Side-chain changes in an antibody Fv directed at YafQ

This site on the mRNA interferase YafQ from Lactobacillales poses a mixed chemical problem. It consists mostly of loops in which acidic and basic groups lie among nonpolar ones, so a binder must cover hydrophobic surface while accommodating both kinds of charge.

Target sequence: MNKFVYKPAFERQFKKHYKTILKGGRYKKEDFEAVYYKLLRDEPLDPHYNDHALVNRKPERDLHIKPDWLLIYKYDGEFVRFIDTGSHSDLFN

Starting Fv: VH: QITLKESGPTLVKPTQTLTLTCTVSGFSLTQYAVHWIRQPPGKALEWLGVIFRMDFKLYNAAFMSRLTITKDNSKNQVVLTMNNMDPVDTATYYCARASPGEFYLVYWGQGTLVTVSS VL: DIQMTQSPSSLSASVGDRVTITCKASQDIENEVAWYQQKPGKAPKLLIYDATTRATGVPDRFSGSGYGTDFTFTISSLQPEDIATYFCQQDYSLSLTFGQGTKLEIK

Predicted starting complex, target first:
Amino acid sequence: MNKFVYKPAFERQFKKHYKTILKGGRYKKEDFEAVYYKLLRDEPLDPHYNDHALVNRKPERDLHIKPDWLLIYKYDGEFVRFIDTGSHSDLFN
Amino acid sequence: QITLKESGPTLVKPTQTLTLTCTVSGFSLTQYAVHWIRQPPGKALEWLGVIFRMDFKLYNAAFMSRLTITKDNSKNQVVLTMNNMDPVDTATYYCARASPGEFYLVYWGQGTLVTVSS
Amino acid sequence: DIQMTQSPSSLSASVGDRVTITCKASQDIENEVAWYQQKPGKAPKLLIYDATTRATGVPDRFSGSGYGTDFTFTISSLQPEDIATYFCQQDYSLSLTFGQGTKLEIK
């Protein structure tokens, strides 16, 4: 049975943008949930997620749920904090 | 081929600090956690702790005041440091890895016997 | 911590015998038990996980059962190569714990 190593914490901005993205109908919640569980279980991430540290925003990390659907998150002790989500333009413009 | 190998001193004097290195091959420390377990001669296995892929650590409460686990991902090394060794700490020390997403231990090192005596 | 109480601490049996080893958990751990074989001078080898599932390559004579607090490991027909110490382990919590071990001897 797969164990959770981390507890999730959701920032208000993540919740707002995630809800908006799903209402748009282009993206599926299952695609976020797949990586969500991997992060919480400390499982290896597939290379297509392009998971990497943000150079000027340590300890924040960026991964790609889809090519233009990004997740900004960080490890915070026993938590994985879900900070924000959106397109490249939404997050870095 | 997945392997783990423990190395370090085999004899330590009481009060000294033990440092053991687990060198891994066939997998990346950026992707998998590594556990430390010990076994006093003729006795039960004792879980010491784990270091997760992103450096989060958990320790057995009985040892946490004198135990530190660190790693160097680029060197494929996980390091156990245990302070203030005592003859009761004489044991074979193992490092081990679980299956992805699991906590039962599939891959074990061969173990290294550490004797603590004057 | 979740304690795993294993019995017996040692046993002696003949080739062909049915061998049974038990573990009792100090709290309900569902099916989160693994069983290991440790031959003299060697590291432990995983035999059973999730109480009943044989690991890859493990012979049919090894089996496990139980749920909740009481778990059983069985060798249906003891073979000479089964001389070893056997351990249970809970992985219900992230803080792993092991049974005391059962030293199995032939004869």

All structures and changes in binding described here are computed, not measured. Binder residues are marked HC (heavy chain) or LC (light chain) and numbered sequentially along each chain; unmarked residues belong to the target. Each candidate is built on and compared with the reference, the best design so far.

Initially, CDR-H2 meets target Val5, Asp42, Tyr75 and their neighbors, while CDR-H1 rests against Pro44. CDR-H3 and the light chain converge on Lys3.

Candidate 1. HC F103R, in CDR-H3, is predicted to make the Fv bind more strongly than the starting reference. The phenylalanine lies against Lys3 and Val5. The arginine keeps the Lys3 contact and adds a hydrogen bond to the Phe4 backbone, while LC Leu94 picks up Val5. The new bond plausibly outweighs the cost of placing a cation near a lysine. This becomes the reference.

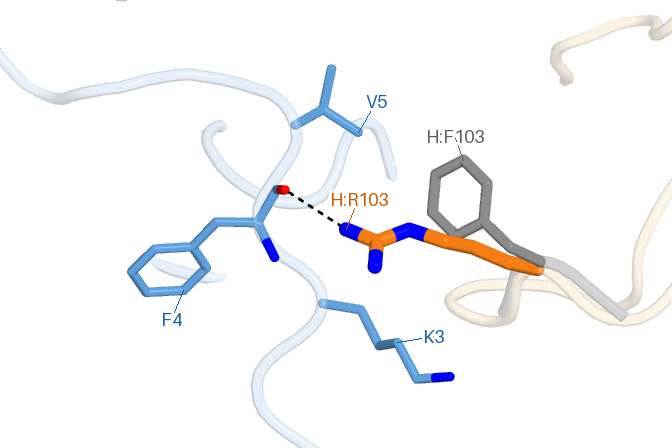
HC F103R beside target Lys3, Phe4 and Val5, with the old side chain gray, the new one orange and target residues blue. These views use one predicted model apiece and draw its polar contacts as dashes; the text goes by what most predictions agree on, which may be fewer bonds.

Candidate 2. With HC F52W in place, the modelled binder underperforms the reference. Both rings contact Val5 and Asp42 from CDR-H2, so the contacts do not explain the loss. The change is dropped.

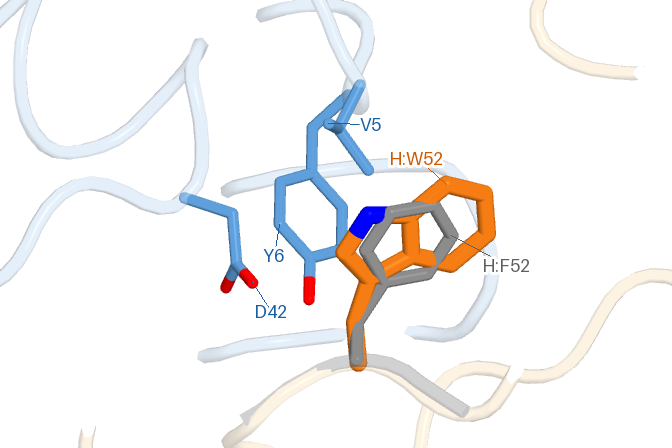
HC F52W beside target Val5, Tyr6 and Asp42.

Candidate 3. Consider HC R103Q. Relative to the reference, predicted affinity is lowered. Glutamine holds neither the Lys3 contact nor the bond to Phe4. Although it can donate hydrogen bonds, it may lack the reach of arginine, which stays.

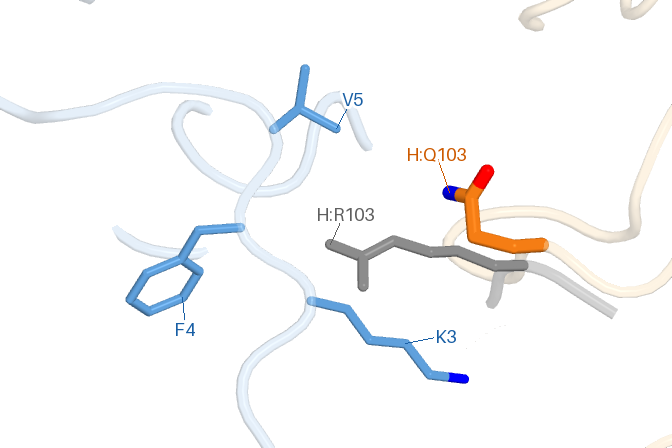
HC R103Q near target Lys3, Phe4 and Val5.

Candidate 4. For HC R103H/LC E32F, the computed effect on binding is neutral. Histidine loses the Phe4 bond and only grazes Lys3 and Val5. In CDR-L1, phenylalanine replaces a salt bridge to Lys3 with packing against Asn2 and Lys3, and LC Asp91 loses its backbone hydrogen bond to that lysine. New packing may offset the polar losses, but the two effects cannot be separated. Neither change is kept.

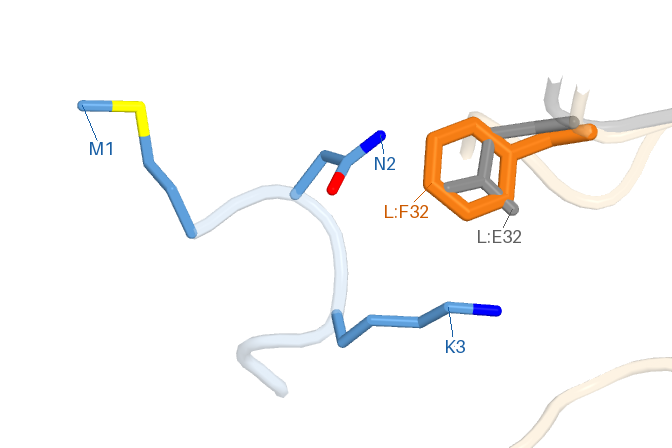
LC E32F beside target Met1, Asn2 and Lys3.

Candidate 5. HC P100K is expected to leave binding about as strong as in the reference. Neither residue makes a lasting target contact from this CDR-H3 position. HC Tyr32 loses Pro44 and HC Arg53 loses its hydrogen bond to Tyr75, apparently at little net cost. The reference stands.

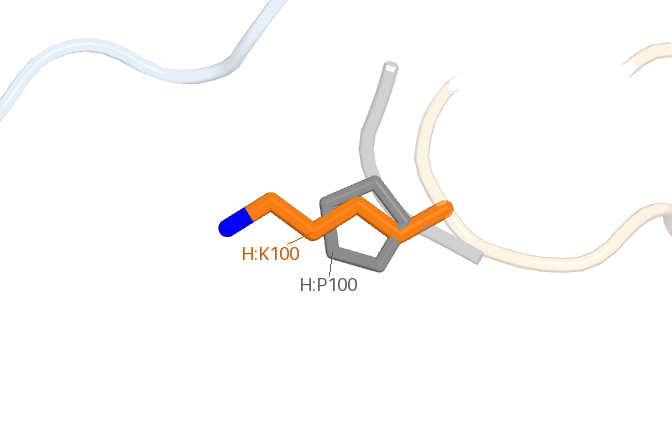
HC P100K, with no target residue close enough to be drawn.

Candidate 6. Carrying HC Q31S/M54R/F56Y/Y104A, the binder is predicted to fall short of the reference. HC Ser31 retains little of the glutamine's contact with Pro44. HC Arg54 keeps Tyr75 and forms a salt bridge to Asp51, but puts positive charge beside Arg61, where methionine packs without repulsion. HC Tyr56 keeps Tyr6, Gly77 and Glu78 but loses Val5, and HC position 104 has no steady contact in either form. Other contacts with Pro44 and Asp42 also shift. No single change can be blamed, and all are discarded.

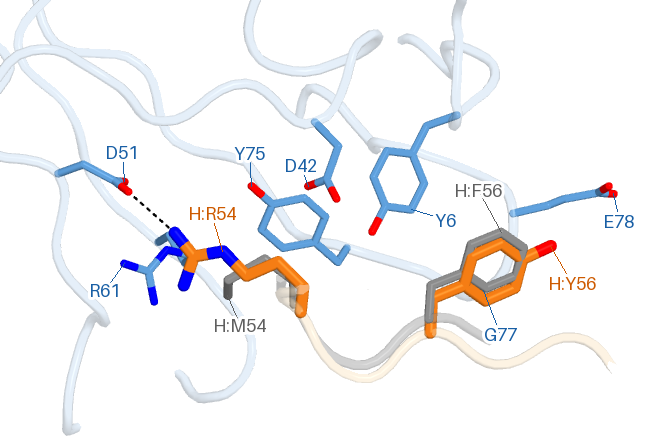
HC M54R/F56Y among target Tyr6, Asp51, Arg61, Tyr75, Gly77 and Glu78.

Candidate 7. Consider HC R53H. Predicted affinity falls far below that of the reference. The CDR-H2 arginine engages Asp42 through a salt bridge, packing and a backbone hydrogen bond, and also bonds to Tyr75 and the Glu43 backbone. The variant cannot be placed reliably on the target. Histidine, shorter and mostly uncharged, probably cannot sustain this network, and arginine is retained.

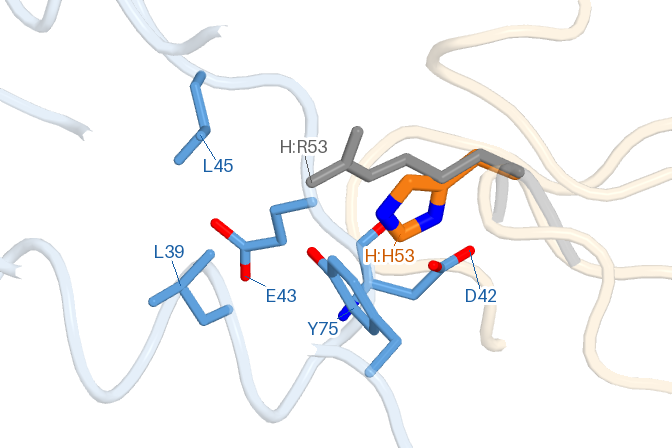
HC R53H laid onto the reference pose, near target Asp42, Glu43 and Tyr75.

Candidate 8. HC Y32L has a neutral predicted effect on binding. The CDR-H1 tyrosine rests on Pro44, whereas leucine makes no persistent contact, suggesting that this packing contributes little. The reference is unchanged.

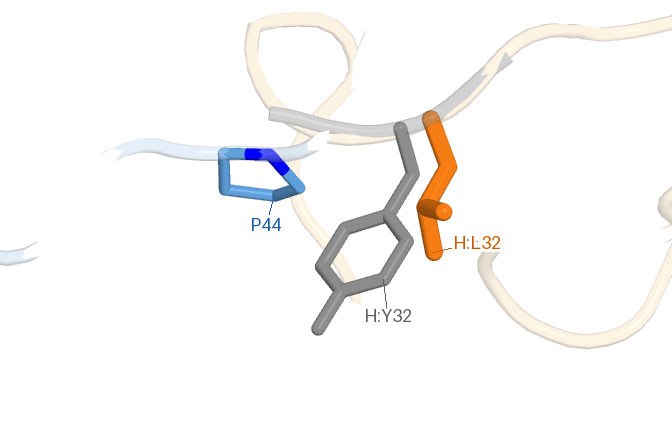
HC Y32L near target Pro44.

Candidate 9. HC F52R is predicted to render binding far weaker than in the reference. Arginine keeps the Val5 and Asp42 contacts and adds a salt bridge to Asp42. HC Arg53 gains a bridge to Asp51 and HC Pro100 meets Pro44, but the backbone hydrogen bonds from HC Arg53 to Asp42 and from LC Asp91 to Lys3 disappear. A second arginine may disturb the way its neighbor holds Asp42, so an added salt bridge need not be a net gain. The change is rejected.

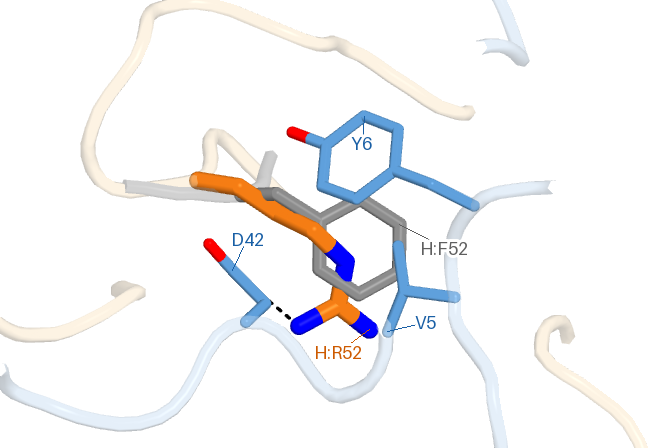
HC F52R beside target Val5, Tyr6 and Asp42.

Candidate 10. With HC F52W/L58N in place, the modelled binder outperforms the reference. Tryptophan covers Val5 and Asp42 as phenylalanine does, and HC Pro100 gains contact with Pro44. Neither residue at HC 58, also in CDR-H2, steadily touches the target. Because HC F52W alone is unfavorable on the same reference, HC L58N makes the difference alongside tryptophan, perhaps by letting the loop accommodate the larger ring. Both changes are carried forward.

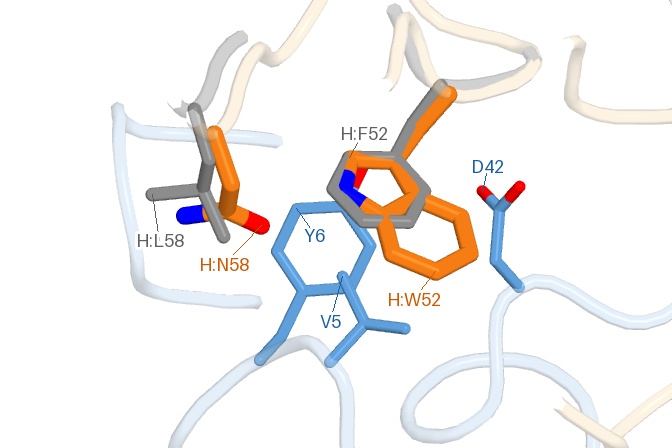
HC F52W/L58N with target Val5, Tyr6 and Asp42.

Candidate 11. Consider LC E32S. Relative to the reference, computed affinity is essentially unchanged. Glutamate lies against Met1 and Lys3 and forms a salt bridge to the latter, while serine only brushes Lys3. The bridge appears dispensable, possibly because LC Asp91 also pairs with this lysine. The reference stands.

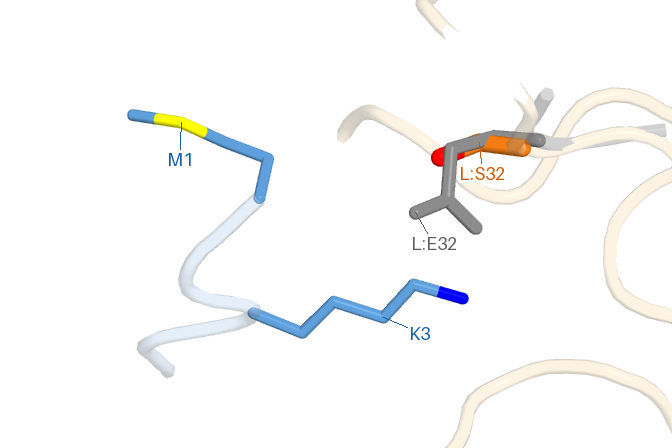
LC E32S near target Met1 and Lys3.

Candidate 12. For HC A98T/S99E/V106D with LC E32S, the predicted effect on binding is favorable. The three CDR-H3 positions lack steady target contacts before and after, and serine again gives up the Lys3 bridge. HC Arg53 gains Pro44 and a hydrogen bond to the Asp42 backbone but loses Tyr75. LC Tyr92 meets Met1, and HC Tyr32 leaves Pro44. Since LC E32S alone is neutral, the HC changes probably contribute indirectly, through loop shape or charge, though none is isolated. All four enter the reference.

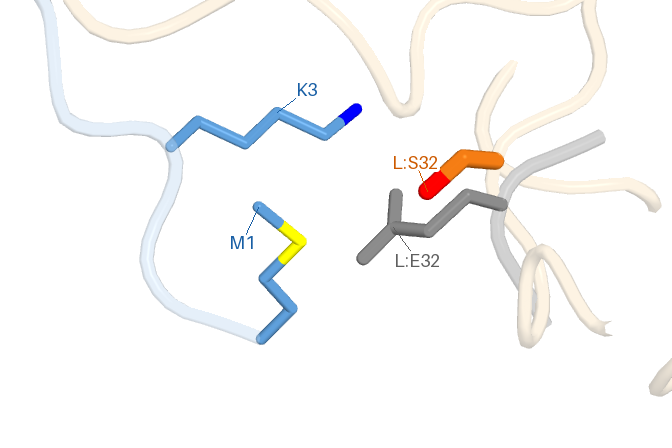
LC E32S shown with target Met1 and Lys3.

Candidate 13. HC M54Y/F56H/P100Y/R103D is expected to make binding much weaker than in the reference. The replaced residues contact Arg61 and Tyr75, the patch around Tyr6, Pro44, and Lys3 and Phe4, respectively. No dependable pose emerges, so the new contacts are unknown. Disturbing so much of the interface at once is a plausible cause, and the set is dropped.

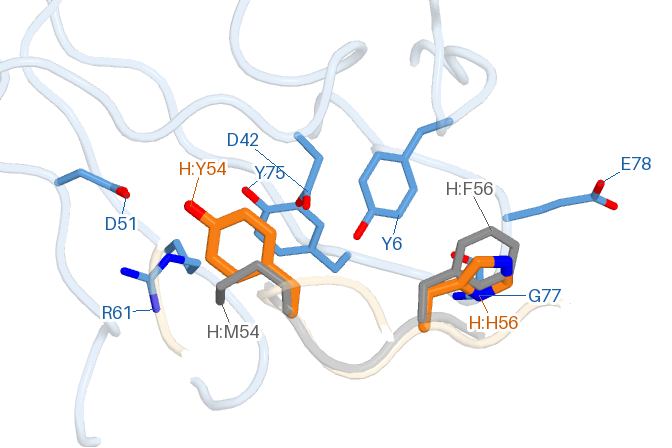
HC M54Y/F56H laid onto the reference pose, near target Tyr6, Arg61, Tyr75, Gly77 and Glu78.

Candidate 14. With LC S32K in place, the binder is predicted to trail the reference by a wide margin. Serine lightly touches Lys3, whereas the lysine variant has no reliable pose. Repulsion from Lys3 would explain why this position accepts glutamate, serine and, in a paired change, phenylalanine, but not lysine. Serine stays.

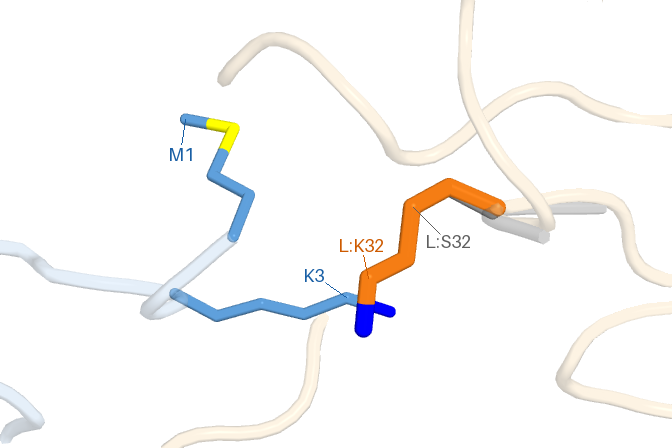
LC S32K laid onto the reference pose, near target Met1 and Lys3.

Candidate 15. Consider HC M54F/G101S/R103F with LC Y92D. Predicted affinity drops sharply from the reference. The changes replace the methionine against Arg61 and Tyr75, a glycine skirting Lys3, Arg41 and Glu43, the arginine bonded to Phe4, and the CDR-L3 ring on Met1. Reversing candidate 1 may contribute, but the pose is uncertain and the loss cannot be apportioned. None is kept.

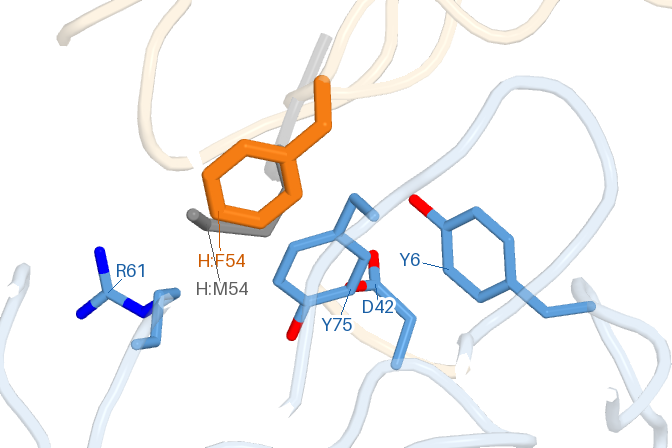
HC M54F among target Tyr6, Asp42, Arg61 and Tyr75.

Candidate 16. The computed effect of HC F56R on binding is strongly unfavorable. Phenylalanine spans Val5, Tyr6, Gly77 and Glu78, while the arginine variant yields no trustworthy pose. Despite the nearby glutamate, this patch seems to suit a nonpolar ring better than a flexible cation. The reference is retained.

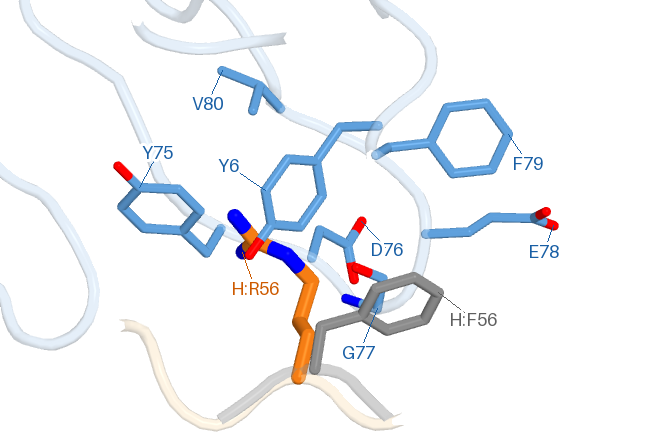
HC F56R laid onto the reference pose, near target Tyr6, Gly77 and Glu78.

Candidate 17. HC F56P is predicted to leave the Fv far weaker at binding than the reference. The same ring is removed, and the new contacts cannot be assigned with confidence. Proline is nonpolar but small, and may also distort CDR-H2, so hydrophobicity alone appears insufficient. The change is discarded.

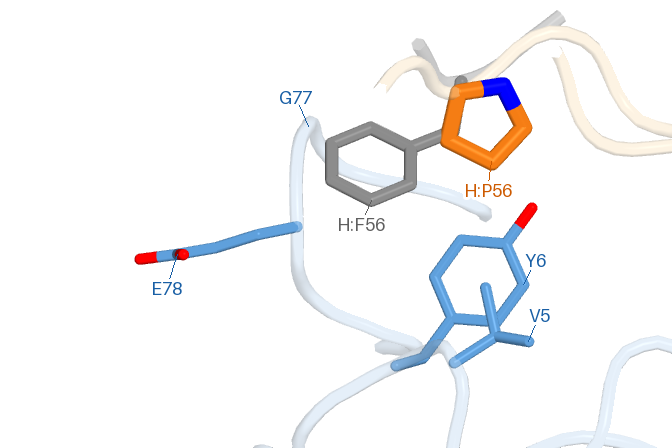
HC F56P near target Val5, Tyr6, Gly77 and Glu78.

The best design overall is candidate 12, which carries HC F52W/L58N/A98T/S99E/F103R/V106D and LC E32S. It is predicted to bind far better than the starting Fv, and its interface is modelled with confidence.

Final Fv: VH: QITLKESGPTLVKPTQTLTLTCTVSGFSLTQYAVHWIRQPPGKALEWLGVIWRMDFKNYNAAFMSRLTITKDNSKNQVVLTMNNMDPVDTATYYCARTEPGERYLDYWGQGTLVTVSS VL: DIQMTQSPSSLSASVGDRVTITCKASQDIENSVAWYQQKPGKAPKLLIYDATTRATGVPDRFSGSGYGTDFTFTISSLQPEDIATYFCQQDYSLSLTFGQGTKLEIK

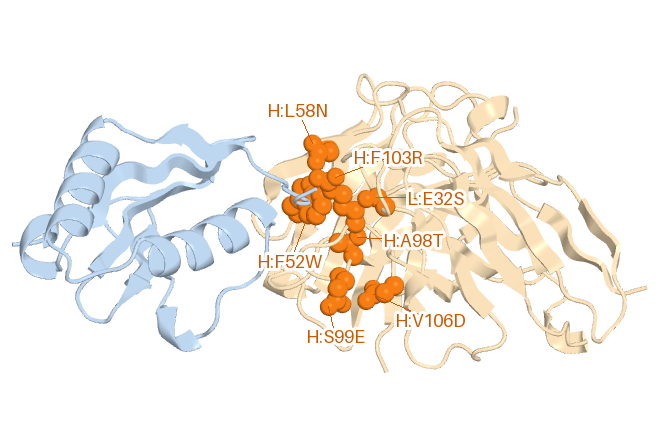
The final complex, with the target pale blue, the binder pale orange and side chains that differ from the start as orange spheres.

The predictions favor an interface centered on CDR-H2, with HC Arg53 holding Asp42 and the Glu43 backbone and HC Phe56 covering Val5, Tyr6, Gly77 and Glu78. HC 52 suits an aromatic ring, with tryptophan favored only alongside HC Asn58. HC Met54 lies against Arg61 and Tyr75, although it is never varied alone. In CDR-H3, the long donor side chain of HC Arg103 reaches the Phe4 backbone. HC Glu102, LC Asp50 and LC Asp91 supply acidic partners for Lys3, and LC 32 can be small and neutral. The predictions disfavor positive charge at HC 52, HC 56 or LC 32, histidine at HC 53, glutamine at HC 103, and loss of the ring at HC 56.